# Substitutions in a nanobody against a bacterial transcriptional regulator

Target, a bacterial transcriptional regulator: MADELFKALADSTRRTILDELAERSGQTLFELCTRLSVKHQLRMSRQAVSQHLAVLEQAGLVESRREGRYKYHDLNVGPLQSITERWISPEETEHKS

Starting nanobody: QVQLQESGGGLVQAGGSLRLSCAASGYTSGANFLGWYRQAPGKEREFVAAINRRGGTYYADSVKGRFTISRDNAKNTVYLQMNSLKPEDTAVYYCAAFFLRRGIINFYWGQGTQVTVSS

The site is largely helical. The binder's framework, CDR1 and CDR2 gather around target Phe6, Ile83 and Thr84, while CDR3 meets target Leu9, Arg15 and Leu80.

Nothing here is measured: all structures and effects on binding are computed. Numbering is sequential along each chain, following no antibody scheme. Each candidate is made from the parent, the best design so far, which stays until bettered.

## R102G/G103R

In CDR3, Arg102 grazes target Ala22, and Gly103 skims the same patch. Should this candidate be considered a downgrade from the parent?

Prediction: No, an upgrade, and both substitutions carry forward. Arg103 hydrogen-bonds to the target backbone at Leu21 and Ala22 and rests against Ala22 and Leu75, while binder Gly102 brushes target Val77. The arginine's new bonds probably help, though the two substitutions are not separated.

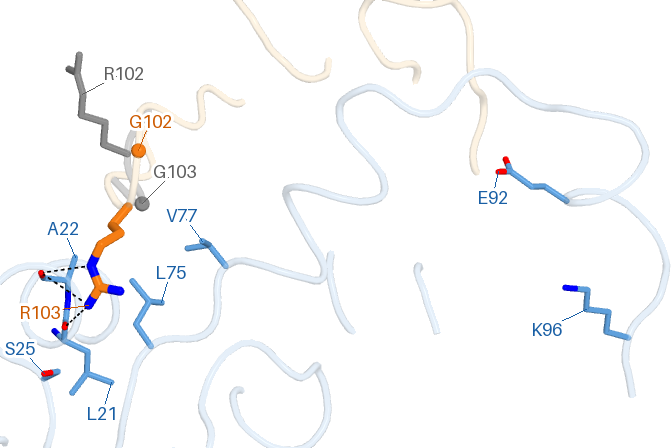
R102G/G103R near target Leu21, Ala22 and Leu75, with old side chains gray, new ones orange and target residues blue. Only one of the repeated predictions is pictured each time, with dashes for its possible hydrogen bonds; the text counts only contacts that most of the models share.

## N32G/Y58L

Asn32 in CDR1 touches target Thr84. Tyr58 in CDR2 contacts target Phe6, Ile83 and Arg86 and hydrogen-bonds to the Ile83 backbone. Would N32G/Y58L tighten or loosen the grip?

Prediction: Loosen it. The binder shifts, Gly32 hardly reaches target Thr84, and Leu58 lies against target Ala2 and Phe6. Binder positions 58 and 52 both lose their bonds to target Ile83, a plausible cost.

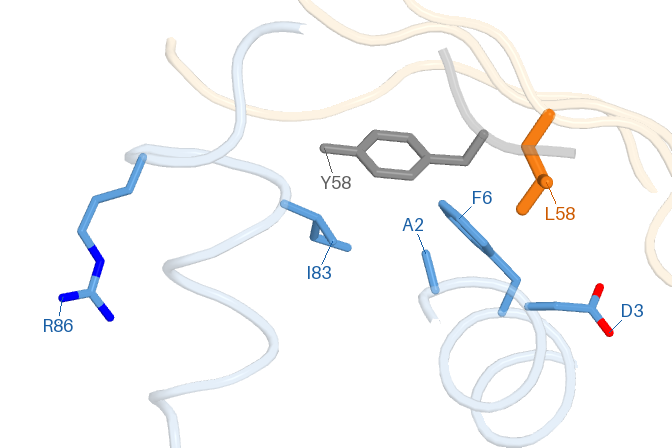
Y58L beside target Ala2, Phe6 and Ile83.

## R103H

Binder Arg103 bonds to the backbone of target Leu21 and Ala22. Is the R103H candidate a poorer binder than the parent?

Prediction: Yes, a poorer binder. His103 still meets target Leu75 but makes neither bond, presumably because it lacks arginine's reach.

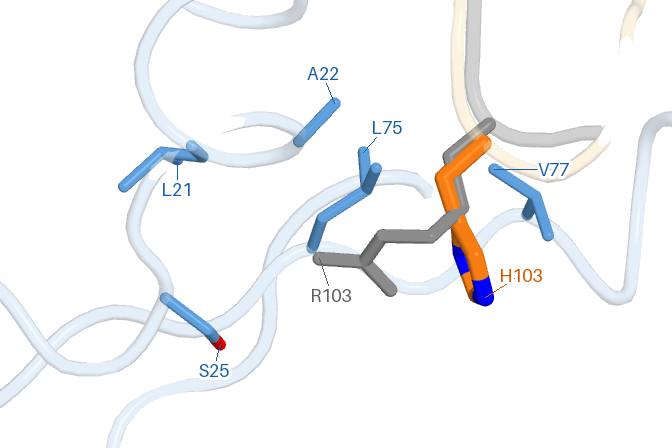
R103H beside target Leu21, Ala22 and Leu75.

## F98L

Phe98 in CDR3 sits against target Leu9 and Leu80. Will F98L let the binder engage more strongly?

Prediction: Yes, more strongly, and this becomes the parent. Leu98 keeps only target Leu80, while binder Ile105 gains target Val77. A smaller hydrophobic side chain may let the loop settle better, though the contacts offer no clear explanation.

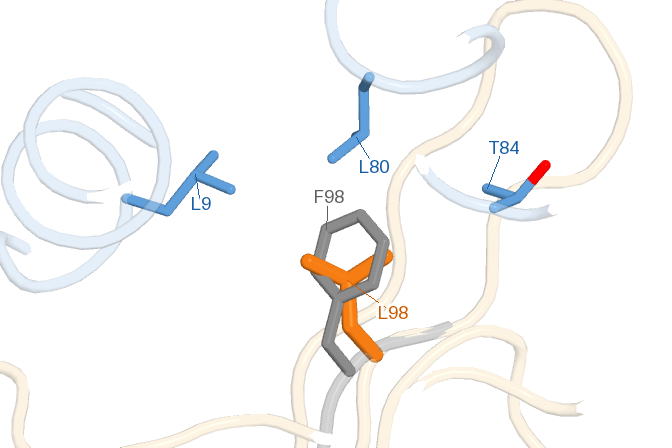
F98L beside target Leu9 and Leu80.

## A31P/Y58A

Ala31 in CDR1 has no lasting contact. Binder Tyr58 touches target Ala2, Phe6 and Ile83, bonding to the last one's backbone. Should A31P/Y58A count as a downgrade?

Prediction: No, an upgrade, and both substitutions are kept. Target Trp87 now rests against binder Ala58, Phe33 and Asn52 and hydrogen-bonds with the backbone of binder Thr57. Removing the tyrosine ring seems to make room for the tryptophan, although Pro31 may contribute by stiffening CDR1.

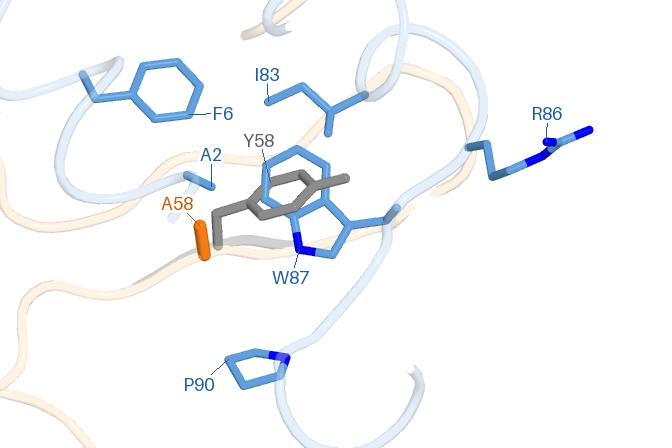
Y58A with target Phe6, Ile83 and Trp87.

## R53S/F107W

Arg53 in CDR2 skims target Thr84 and Glu85, and Phe107 in CDR3 lies against target Leu9 and Arg15. Would R53S/F107W tighten or loosen the hold?

Prediction: Loosen it. Binder Trp107 keeps the same partners, Ser53 has no stable contact, and Thr57 loses its bond to target Trp87. Either the larger ring or the lost positive charge could be responsible.

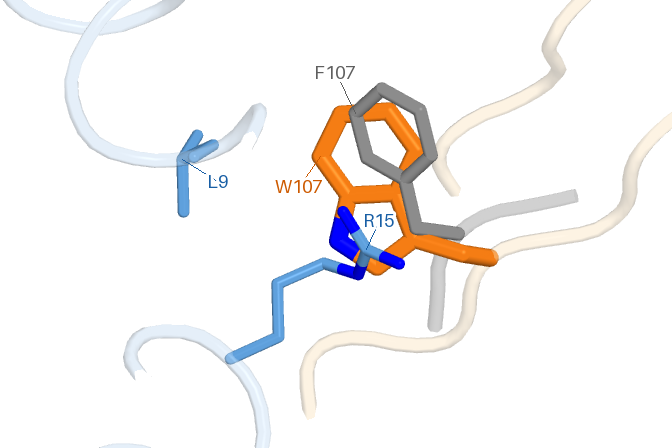
F107W beside target Leu9 and Arg15.

## A50V/L100Y

Ala50 in CDR2 touches target Phe6, and Leu100 in CDR3 nestles against target Val77, Leu80 and Gln81. Does A50V/L100Y make a poorer binder?

Prediction: Yes, a far poorer one. Val50 still meets target Phe6. Tyr100 hydrogen-bonds to target Thr84 and the backbone of Leu80 and Gln81 but leaves Val77, and binder Thr57 loses its bond. Added bulk at either position may outweigh the new bonds.

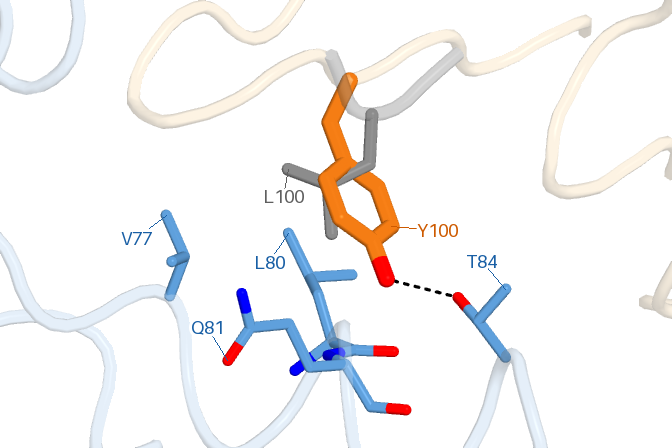
L100Y among target Val77, Leu80, Gln81 and Thr84.

## L98K/R103L

Binder Leu98 touches target Leu80, and Arg103 holds the target backbone at Leu21 and Ala22. Will L98K/R103L let the binder engage more strongly?

Prediction: No, far less strongly. No reliable arrangement of the complex emerges, so the new contacts are unknown. Lysine would plausibly bury a charge in a hydrophobic patch, and leucine's side chain cannot replace arginine's hydrogen bonds.

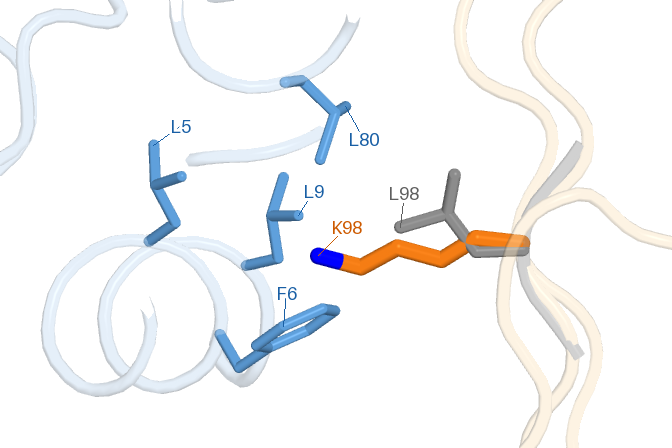
L98K, laid onto the parent's pose, near target Phe6, Leu9 and Leu80.

## R54H/R103T

Arg54 in CDR2 leans on target Glu85, and binder Arg103 bonds to target Leu21 and Ala22. Should this candidate be considered a downgrade?

Prediction: Yes, a downgrade. His54 only grazes target Thr84 and Trp87, and Thr103 only brushes target Ala22, Leu75 and Val77. Both replacements appear too short to keep the arginines' contacts.

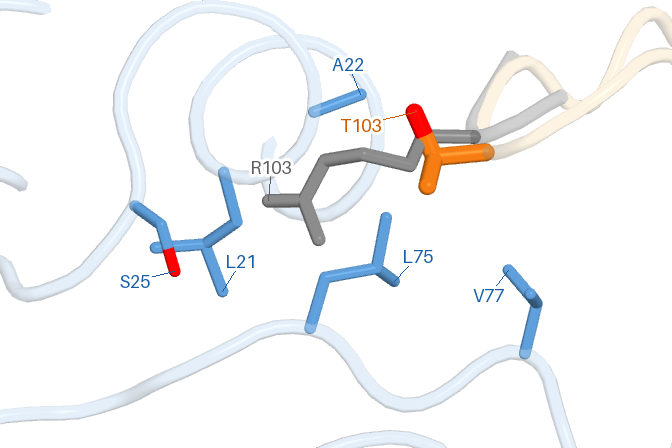
R103T near target Ala22, Leu75 and Val77.

## A58Y/R103G

Binder Ala58 touches target Trp87, while Arg103 engages target Leu21, Ala22 and Leu75. Would restoring both starting residues tighten or loosen the grip?

Prediction: Loosen it greatly. Tyr58 regains its bond to target Ile83, but binder positions 33, 52 and 58 stop packing against target Trp87. Binder Gly103 makes only glancing contact. Weakening two separate patches probably explains the size of the loss.

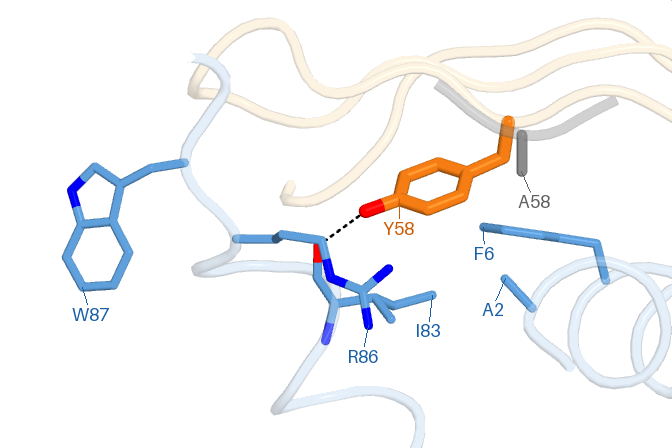
A58Y with target Phe6, Ile83 and Trp87.

## N52F

Asn52 in CDR2 bonds to the target backbone at Ile83 and touches Thr84 and Trp87. Is the N52F candidate a poorer binder than the parent?

Prediction: Yes, a poorer binder. Phe52 lies against target Phe6 and Ile83 without the bond, and binder Phe33 loses target Leu80, Ile83 and Trp87. The new ring may crowd its neighbor.

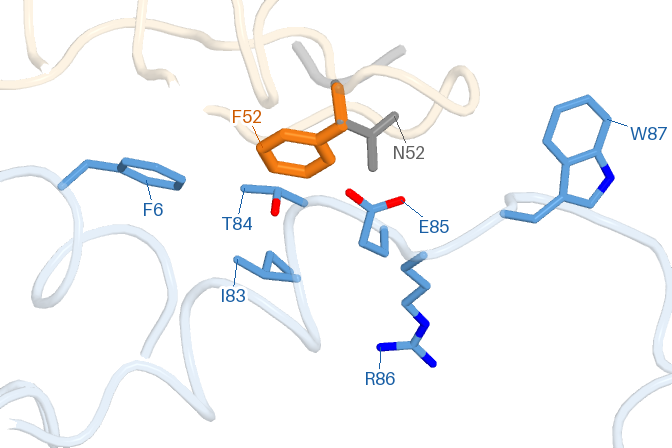
N52F among target Phe6, Ile83, Thr84 and Trp87.

## F107D

Binder Phe107 covers target Leu9 and Arg15. Will F107D let the binder engage more strongly?

Prediction: No, less strongly. Asp107 forms a salt bridge with target Arg15 but gives up Leu9. The charge pair apparently does not repay the lost hydrophobic contact and the cost of shedding water.

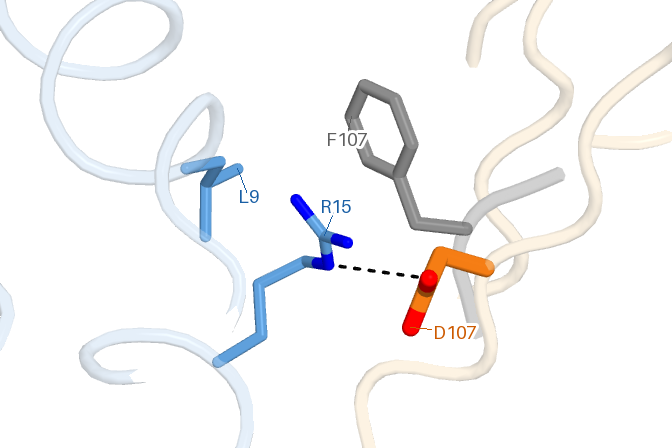
F107D beside target Leu9 and Arg15.

## L34M/L100F

Leu34 in CDR1 has no persistent contact, while binder Leu100 meets target Val77, Leu80 and Gln81. Is L34M/L100F a downgrade from the parent?

Prediction: Yes, a large one. Met34 also stays off the target, and Phe100 loses target Val77. Binder Asn32, Phe33 and Arg54 lose contacts too. As with tyrosine, a ring at 100 may fit badly, though methionine could disturb the nanobody's core.

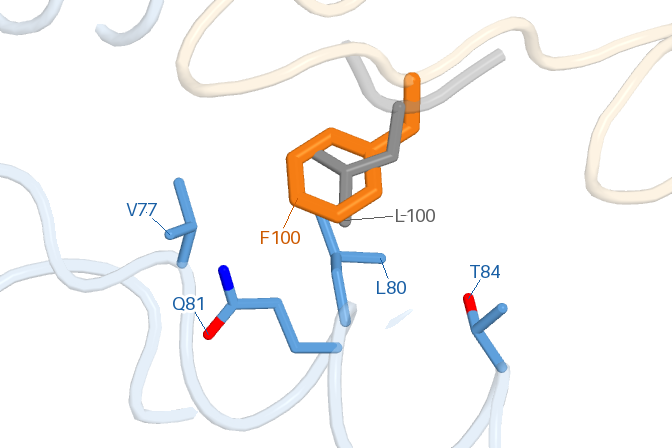
L100F beside target Val77, Leu80 and Gln81.

## N52E/T57P

In CDR2, Asn52 bonds to target Ile83, and the Thr57 backbone bonds to target Trp87. Would N52E/T57P tighten or loosen the hold?

Prediction: Loosen it. The binder shifts, Glu52 merely skims target Ile83 and Trp87, and binder Pro57 has no lasting contact. Losing both bonds is the likely cause: neither a glutamate carboxylate nor a proline nitrogen can donate one.

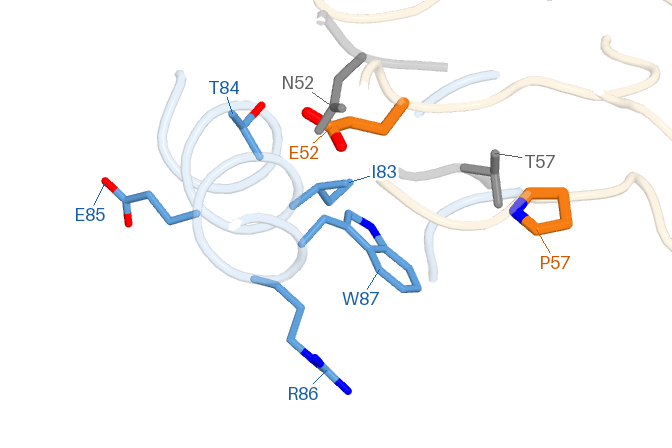
N52E/T57P near target Ile83, Thr84 and Trp87.

## L100V

Binder Leu100 spans target Val77, Leu80 and Gln81. Does L100V make a poorer binder?

Prediction: Yes, a poorer binder. Val100 reaches only target Leu80, and binder Phe33 and Asn52 lose target Trp87. Valine is hydrophobic but seems too short to fill this spot.

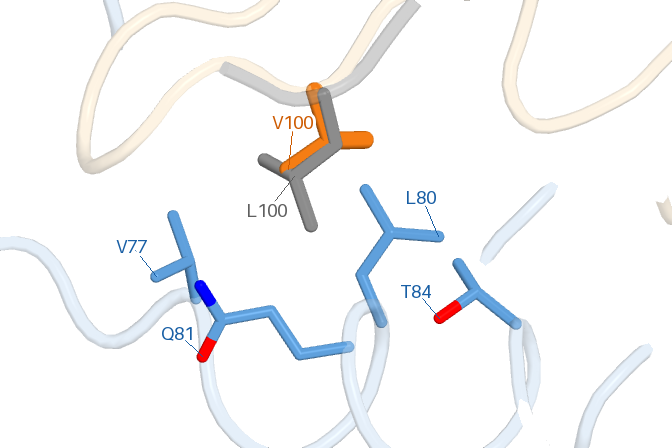
L100V beside target Val77, Leu80 and Gln81.

## P31A/R103G

Binder Pro31 has no stable contact, while Arg103 engages target Leu21, Ala22 and Leu75. Will P31A/R103G let the binder engage more strongly?

Prediction: No, far less strongly. Binder Ala31 stays out of contact, Gly103 lacks the hydrogen bonds, and Phe33 and Leu98 lose target Leu80. The missing arginine probably matters, as R103H suggests, but proline's share is unknown.

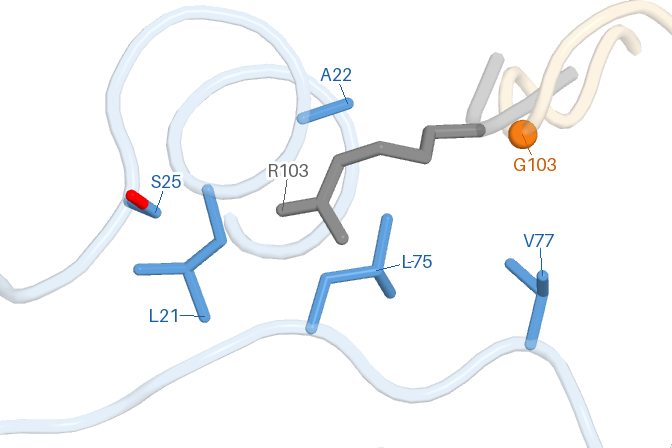
R103G near target Leu21, Ala22 and Leu75.

## What this target wants from a binder

The best design carries A31P/Y58A/F98L/R102G/G103R and is predicted to bind far better than the start.

Final sequence: QVQLQESGGGLVQAGGSLRLSCAASGYTSGPNFLGWYRQAPGKEREFVAAINRRGGTAYADSVKGRFTISRDNAKNTVYLQMNSLKPEDTAVYYCAALFLRGRIINFYWGQGTQVTVSS

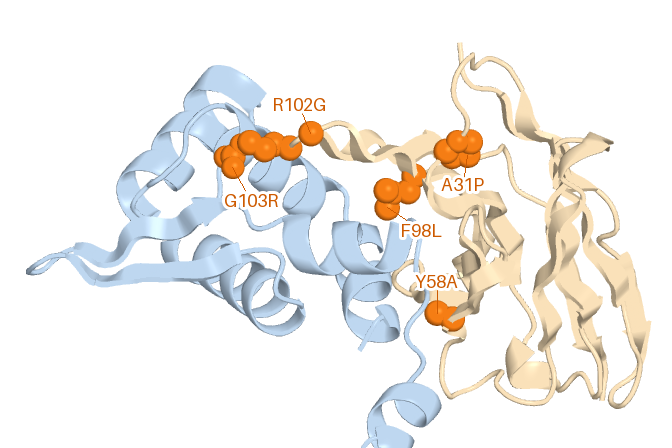
The final complex, with the target pale blue, the binder pale orange and the substituted side chains as orange spheres.

The predictions favor a closely fitted hydrophobic center flanked by hydrogen bonds to the target's backbone. Binder Phe33, Tyr37, Phe47 and Ala50 surround target Phe6. In CDR3, leucines at 98 and 100 suit the patch around target Leu80, and phenylalanine at 107 covers target Leu9 and Arg15.

On one flank, the favored residue is arginine at binder position 103, a donor long enough to reach target Leu21 and Ala22. On the other, asparagine at binder position 52 bonds to target Ile83, and alanine at 58 appears to leave room for target Trp87. Binder Pro31, Ala58 and Gly102 are never tested alone.

The predictions argue against shortening binder residue 103 or 100, replacing the donor at 52, or trading the ring at 107 for a salt bridge. Aromatic rings at 100, a charge at 98 and proline at 57 also look unfavorable, though that evidence comes only from paired substitutions.